The target is an SCP2 sterol-binding domain-containing protein from an Alphaproteobacteria bacterium: MYSVGMSLEDLQQKIMTKLSLAPPLGAKIKFDCGEDGLILLDGTGPAPVFSTGAAAEAEADTTMHCTAETLRGIAAGTTDPTLAYMTGSLRIEGSLGYALKLAGILGD

The starting binder is a nanobody, numbered sequentially along its chain: DVQLQESGGGLVQAGGSLRLSCAASGSFMSALAMGWWRQAPGKEREFVARIFGKTSYKLADSVKGRFTISIDSAENTLALQMNRLKPEDTAVYYCFAIDFWLYWGQGTQVTVSS

Predicted structure:
Amino acid sequence: MYSVGMSLEDLQQKIMTKLSLAPPLGAKIKFDCGEDGLILLDGTGPAPVFSTGAAAEAEADTTMHCTAETLRGIAAGTTDPTLAYMTGSLRIEGSLGYALKLAGILGD
Amino acid sequence: DVQLQESGGGLVQAGGSLRLSCAASGSFMSALAMGWWRQAPGKEREFVARIFGKTSYKLADSVKGRFTISIDSAENTLALQMNRLKPEDTAVYYCFAIDFWLYWGQGTQVTVSS
């Protein structure tokens, strides 16, 4: 069944839009969606920068592990990120604060 | 380590009300998220309500319109106001809070008799 929800590419666009209207996130966040890919968001500069492939393996303050479906749900506001974390659908290595802050921004 | 302590549980008749409170050691009310889960005997834990960033509220569908979650800044506590209680609300209620780690309270029993 194909989802009509947000793709990972759409997620990157949503992050760019949201962060362009706010102060810099101040952190590097890695999205590990398993077979769906690895993306590094560098939110430490004046504008967010996304990296994929080998560049996405760089050091990050926080790594979010989840399926692409869970991440799409968080971004669409249909999956609560606090609940996803507490039930195990979203696993977080490193700072919970930065991860949940970003997830909250995405789902507002 | 942060410790959470619930209070306000007890026995109440169906249709009645209870107010649960959760206190943290020290000044914990700067947590990113706080809230409540419950567990009835023989059942898995069930989400009840949470506050994220002090401005974003979520309640389970089964309690919307009956329960209210809030932060009492004067008391430095998280509260759960439970109105129009039903026997199905009988459970141990656990407070949680998230800042760097996820912390759980010991639980407080709520029993709603028909």
């Amino acid at each position: 069944m194909y989802s009509v929800g947000m793709s990972l590419e759409d997620l990157q666009q949503k992050i760019m839009t949201k962060l362009s209207l706010a102060p810099p996130l101040g952190a590097k966040i890695k999205f590990d969606c398993g077979e769906d890919g690895l993306i590094l968001l560098d939110g430490t500069g004046p504008a967010p920068v996304f990296s994929t492939g080998a560049a996405a393996e760089a050091e990050a303050d926080t790594t979010m592990h989840c399926t692409a479906e869970t991440l799409r749900g968080i971004a669409a506001g249909t999956t609560d990120p606090t609940l996803a974390y507490m039930t195990g659908s979203l696993r977080i290595e490193g700072s919970l604060g930065y991860a949940l802050k970003l997830a909250g921004i995405l789902g507002d | 380590d942060v410790q959470l302590q619930e209070s306000g549980g007890g026995l109440v008749q169906a249709g009645g009300s209870l107010r649960l409170s959760c206190a943290a050691s020290g000044s914990f009310m700067s947590a990113l998220a706080m809230g409540w889960w419950r567990q009835a005997p023989g059942k898995e834990r069930e989400f009840v309500a949470r506050i994220f960033g002090k401005t974003s509220y979520k309640l389970a569908d089964s309690v919307k319109g009956r329960f209210t979650i809030s932060i009492d800044s004067a008391e430095n506590t998280l509260a759960l106001q439970m109105n129009r209680l039903k026997p199905e609300d009988t459970a141990v209620y656990y407070c949680f809070a998230i800042d760097f780690w996820l912390y759980w309270g010991q639980g407080t029993q709520v029993t709603v008799s028909s």

The site is largely helical, spanning target Pro81 to Thr87 and Leu96 to Gly104, with Asp80 in a loop. Binder Arg50 forms a salt bridge with Asp80. The binder's Trp37, Phe47, Phe96, Ile98, Leu102 and Trp104 gather around target Leu83 and Met86, while its Leu32 and Phe52 meet target Leu100. All structures and outcomes here are computed rather than measured, and real binding may differ.

## Positions 58 and 100

What follows from mutating binder Lys58 to Leu and Phe100 to Asp?

The design is predicted to bind better and becomes the incumbent, the best so far. In CDR2, leucine keeps lysine's contacts with target Asp80 and Leu83, and may suit the nonpolar Leu83 better. CDR3 position 100 only grazes target Leu96 either way. Neither mutation can be credited alone.

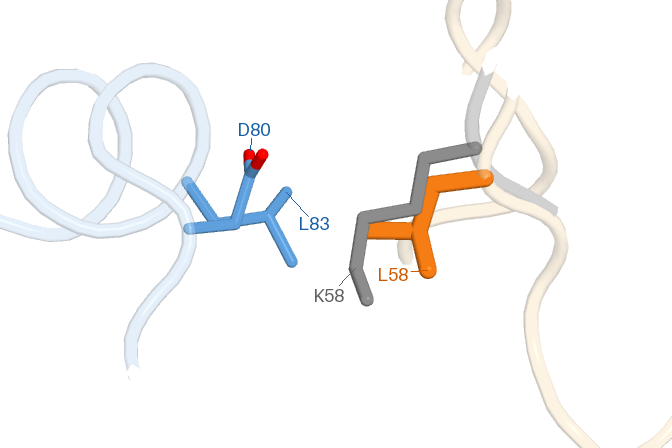
Lys58 to Leu, with the old side chain gray, the new one orange, and target Asp80 and Leu83 blue. Dashes in these pictures mark polar contacts in a single prediction; only those that persist from model to model count as bonds in the text.

## Positions 50 and 52

How does the binder fare with Arg50 to Thr and Phe52 to Trp?

The pair is predicted to be strongly deleterious. These CDR2 residues supply the salt bridge to target Asp80 and packing against Leu100 and Gly104, and the variant cannot be placed reliably. Threonine lacks the charge, and tryptophan may be too bulky.

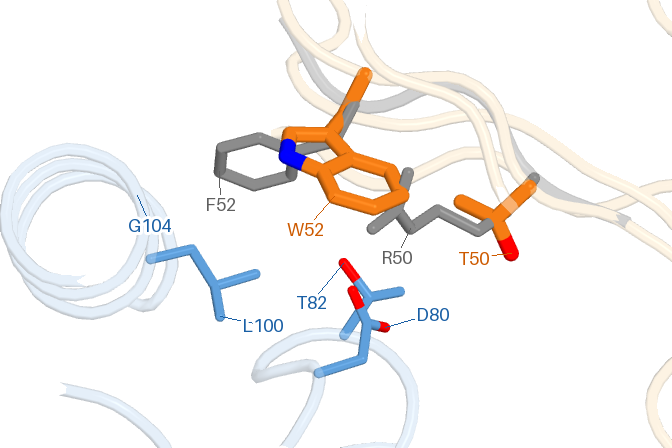
Arg50 to Thr and Phe52 to Trp, overlaid on the earlier pose near target Asp80, Leu100 and Gly104.

## Positions 53 and 99

What do Gly53 to Phe and Asp99 to Lys do?

The modelled interface improves, and both are kept. Glycine has no stable contact, whereas phenylalanine extends CDR2 onto target Leu100 and Lys101, plausibly burying more surface. CDR3 position 99 still brushes target Leu96 but leaves Gly97. Elsewhere, binder Arg50 gains target Thr82, Phe52 gains Pro81, and Leu102 loses Tyr85, so the benefit may have several sources.

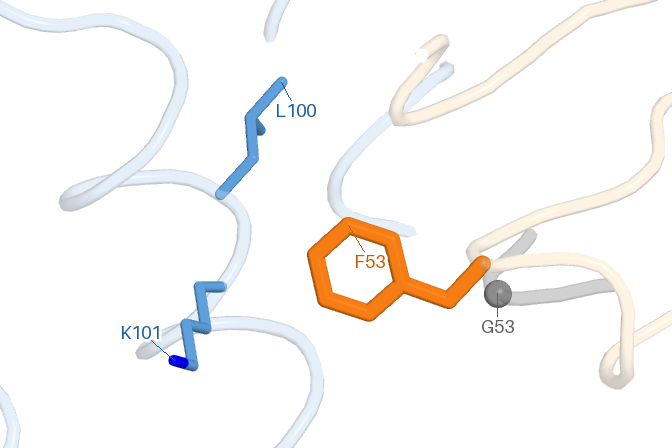
Gly53 to Phe beside target Leu100 and Lys101.

## Position 54

Does Lys54 to Gly in CDR2 matter?

It is predicted to strengthen binding and joins the incumbent. Neither residue touches the target consistently, so contacts do not explain this. Glycine might let the loop turn more easily.

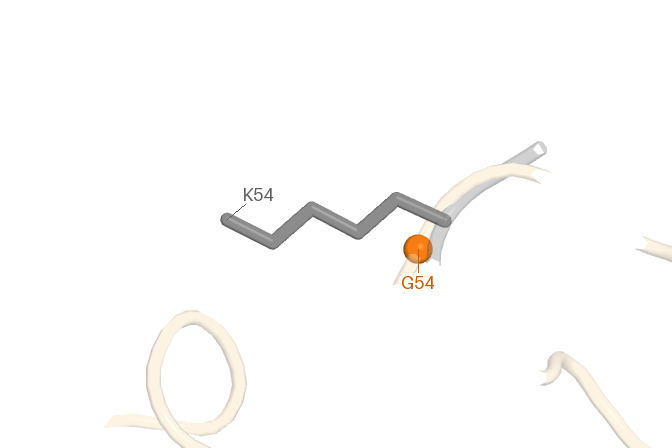
Lys54 to Gly, with no target residue near enough to draw.

## Positions 28 and 29

What is the effect of Phe28 to Ile with Met29 to Ser?

The pair is predicted to be neutral and is not kept. Both CDR1 positions lack steady target contacts before and after, which may explain their tolerance.

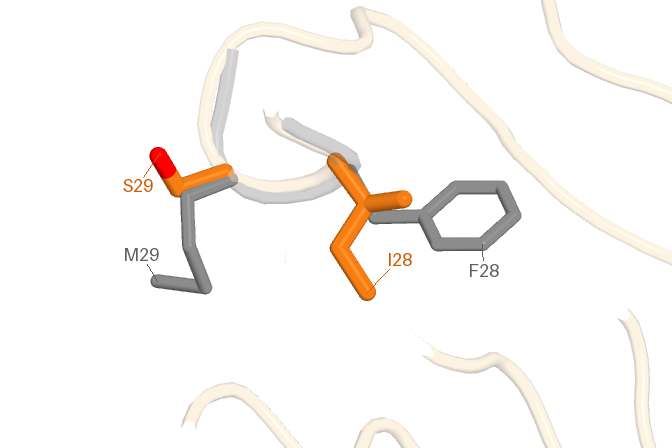
Phe28 to Ile and Met29 to Ser, with no target residue in range.

## Position 96

How does Phe96 to Asn in the binder's CDR3 compare?

It is far inferior by the score. The ring lies against target Thr82 and Met86, and without it no dependable binding arrangement emerges. A small polar amide probably cannot replace that hydrophobic packing.

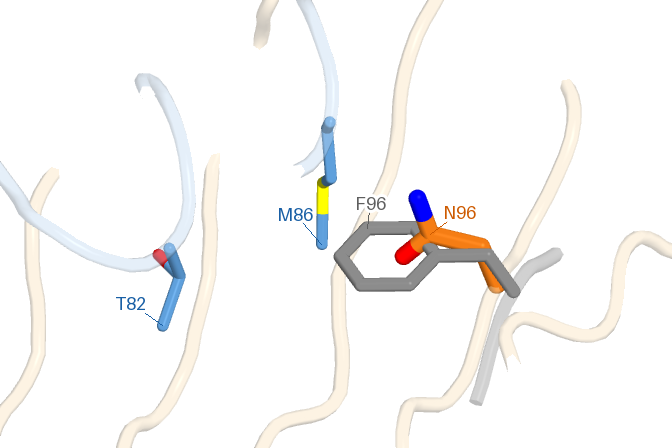
Phe96 to Asn beside target Thr82 and Met86.

## Positions 52 and 58

What happens with Phe52 to Trp and Leu58 to Ser?

Predicted binding weakens sharply, leaving the binder's placement uncertain. In the incumbent, Phe52 rests against target Pro81, Leu100 and Gly104, and Leu58 against Asp80. The larger ring may crowd its neighbors, while serine offers less packing surface.

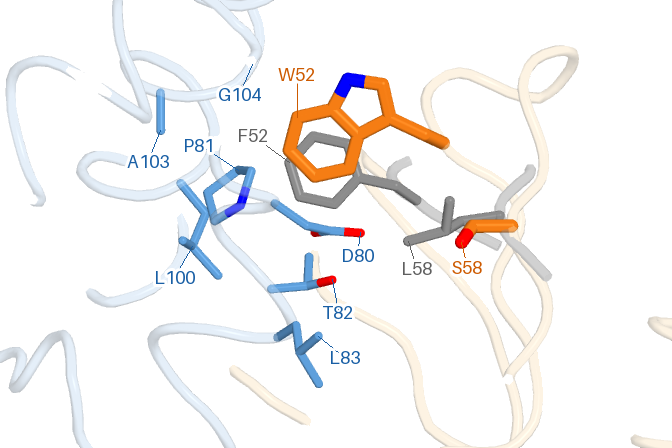
Phe52 to Trp and Leu58 to Ser near target Asp80, Pro81, Leu83, Leu100 and Gly104.

## Positions 32 and 53

Do Leu32 to Asp and Phe53 to Trp help or hurt?

The design is predicted to bind far worse, with no trustworthy pose. Leu32 in CDR1 covers target Leu96, Gly97 and Leu100, a nonpolar patch where burying a charge is probably costly. Tryptophan may also fit target Leu100 and Lys101 less well than Phe53 does.

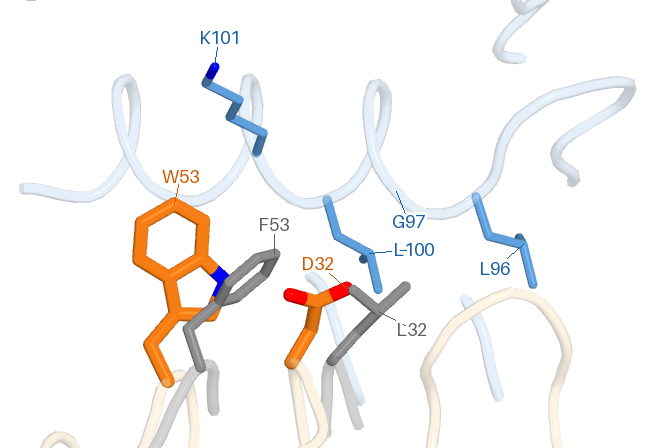
Leu32 to Asp and Phe53 to Trp near target Leu96, Gly97, Leu100 and Lys101.

## Positions 32 and 102

What comes of Leu32 to Gly and Leu102 to Gln?

The modelled interface deteriorates greatly. Glycine loses target Leu96 and Gly97 and only skims Leu100, although binder Ile98 now reaches that leucine. Gln102 in CDR3 retains the contact with target Met86 but is more polar. Either mutation could cost hydrophobic burial.

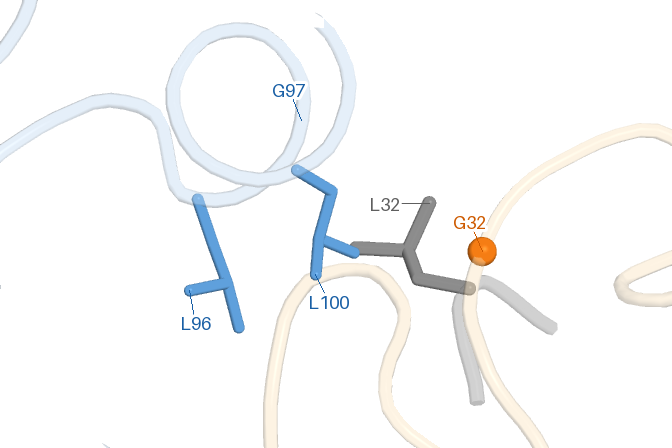
Leu32 to Gly beside target Leu96, Gly97 and Leu100.

## Positions 52, 53 and 98

How do Phe52 to Tyr, Phe53 to Tyr and Ile98 to Arg perform together?

They are predicted to weaken binding severely, and the new contacts cannot be established. Both rings, which meet target Leu100, acquire hydroxyls that may lack partners. Arginine brings charge where CDR3's Ile98 lies against target Tyr85 and Met86. Any of the three could be responsible.

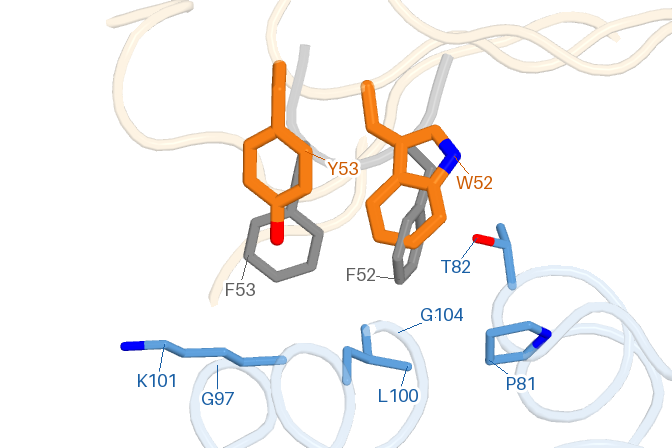
Phe52 to Tyr and Phe53 to Tyr, overlaid on the earlier pose near target Pro81, Leu100, Lys101 and Gly104.

## Positions 50 and 102

Where do Arg50 to His and Leu102 to Ile leave the design?

By the score, it is markedly inferior. Histidine keeps target Thr82 but trades the Asp80 salt bridge for a hydrogen bond. Ile102 keeps target Met86 and adds Tyr85, while binder Phe96 loses Thr82. Lost charge pairing is a plausible cause, though it is not isolated.

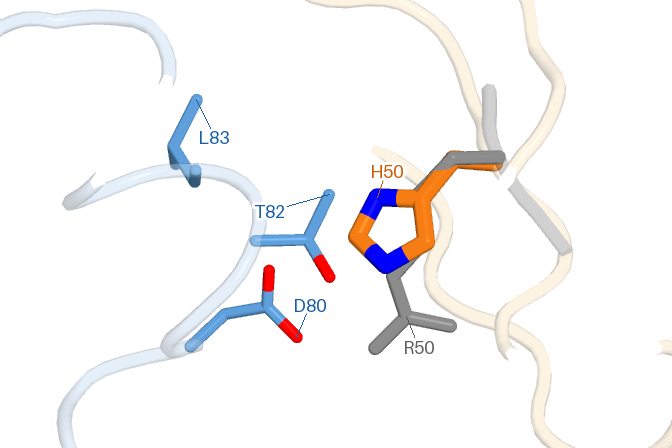
Arg50 to His beside target Asp80, Thr82 and Leu83.

## Positions 52 and 96

What results from Phe52 to Tyr with Phe96 to Leu?

This combination is predicted to be highly deleterious and yields no convincing complex. Tyrosine adds polarity near target Pro81 and Leu100, and leucine may cover target Thr82 and Met86 less fully than a ring.

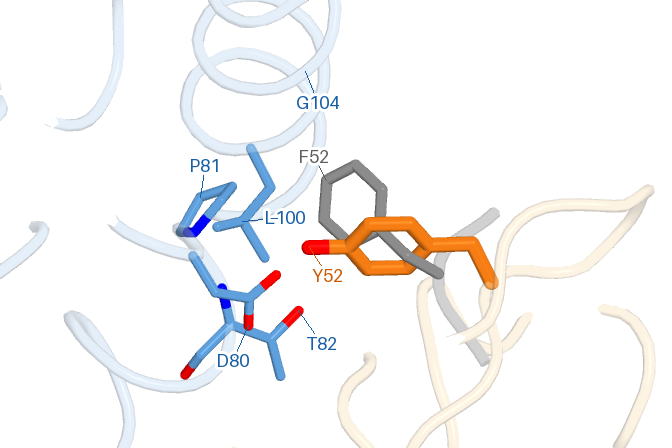
Phe52 to Tyr, overlaid on the earlier pose near target Pro81, Leu100 and Gly104.

## Positions 32 and 52

How does the binder respond to Leu32 to Arg and Phe52 to Ser?

It is predicted to bind much worse, and its position becomes unclear. Both original residues contact target Leu100, so a charged side chain and a small polar one probably break up the hydrophobic cover there.

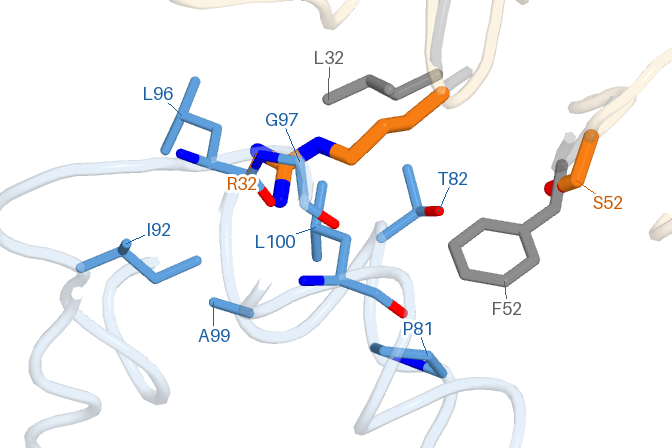
Leu32 to Arg and Phe52 to Ser, overlaid on the earlier pose near target Pro81, Leu96, Gly97 and Leu100.

## Positions 34, 57 and 101

What do Met34 to Ile, Tyr57 to Arg and Trp101 to Gly change?

The trio is predicted to be beneficial and is carried forward. Positions 34 in CDR1 and 57 in CDR2 have no lasting target contact in either form. In CDR3, tryptophan grazes target Leu96, and glycine grazes both Leu96 and Tyr85. Binder Ala33 newly meets target Thr82, suggesting a subtle resettling that no single mutation can claim.

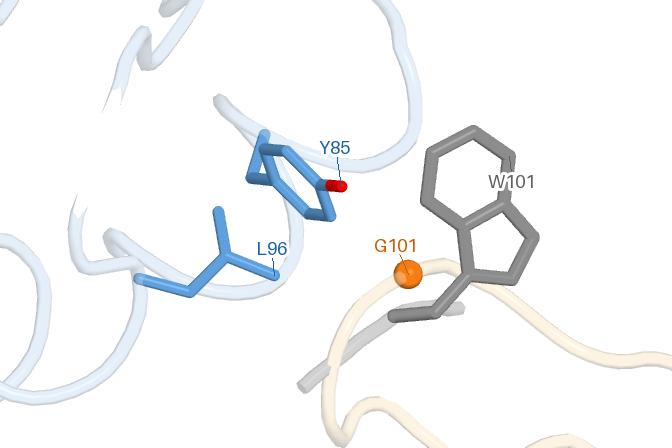
Trp101 to Gly beside target Tyr85 and Leu96.

## Positions 50 and 98

What follows Arg50 to Ala and Ile98 to Leu?

The modelled interface deteriorates badly, with no reliable placement. Alanine cannot replace arginine's salt bridge to target Asp80. Leucine remains hydrophobic, but its different branching may alter the fit against target Tyr85 and Met86.

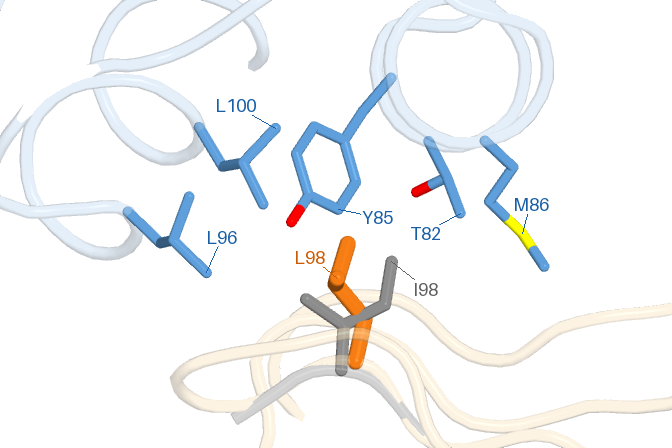
Ile98 to Leu, overlaid on the earlier pose near target Tyr85, Met86, Leu96 and Leu100.

## Positions 53, 58 and 102

How do Phe53 to Tyr, Leu58 to Phe and Leu102 to Phe fare?

They are predicted to weaken binding greatly, leaving the new contacts unresolved. Phe53 meets target Leu100 and Lys101, Leu58 meets Asp80, and Leu102 meets Met86. Each replacement is larger, so crowding is possible.

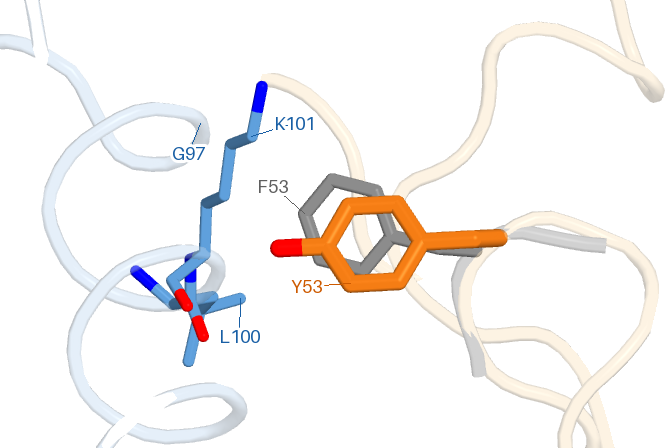
Phe53 to Tyr, overlaid on the earlier pose near target Gly97, Leu100 and Lys101.

## Positions 28 and 55

What happens with Phe28 to Ile and Thr55 to Val?

Predicted binding is essentially unchanged, and the incumbent stays. Neither position, in CDR1 and CDR2 respectively, engages the target steadily before or after.

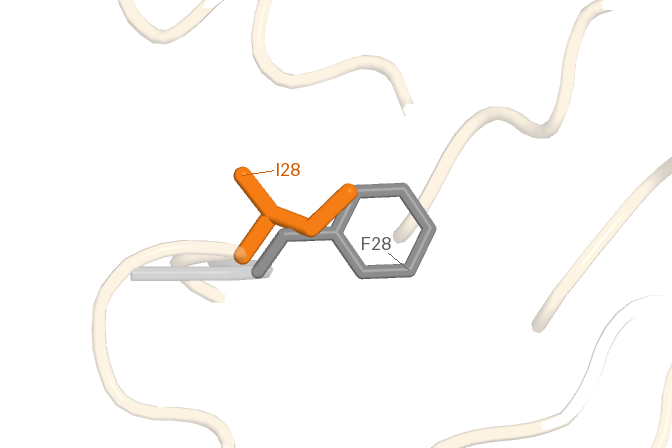
Phe28 to Ile, with no target residue close enough to show.

## What the predictions favor

The best design, predicted to bind far better than the start, is: DVQLQESGGGLVQAGGSLRLSCAASGSFMSALAIGWWRQAPGKEREFVARIFFGTSRLLADSVKGRFTISIDSAENTLALQMNRLKPEDTAVYYCFAIKDGLYWGQGTQVTVSS

It carries Met34 to Ile, Gly53 to Phe, Lys54 to Gly, Tyr57 to Arg, Lys58 to Leu, Asp99 to Lys, Phe100 to Asp and Trp101 to Gly.

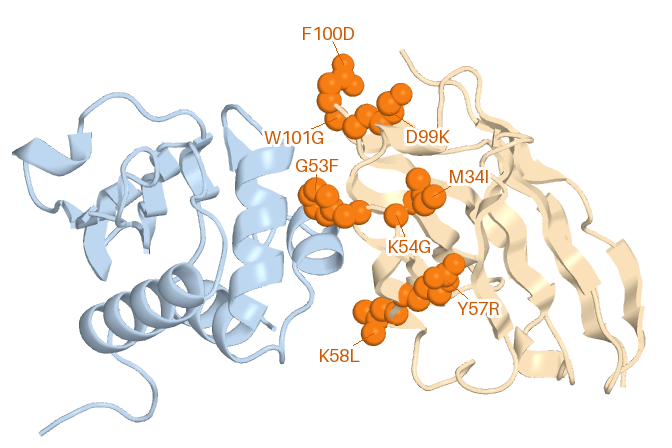
The final complex, with the target pale blue, the binder pale orange and mutated side chains as orange spheres.

The predictions favor a hydrophobic face with a salt bridge from binder Arg50 to target Asp80. Around target Leu100, they favor leucine at binder position 32 and phenylalanines at 52 and 53. Across target Thr82, Tyr85 and Met86, they favor aromatic Phe96 with aliphatic Ile98 and Leu102. Framework Trp37, Phe47 and Trp104, never varied here, complete the cover of target Leu83 and Met86. Leucine suits binder position 58, and glycine suits 54 despite making no steady contact.

Designs that remove the charge at 50, or make the packing residues polar, charged or bulkier, are predicted to fare much worse. Most of that evidence comes from combined mutations, with only Phe96 to Asn isolated as harmful.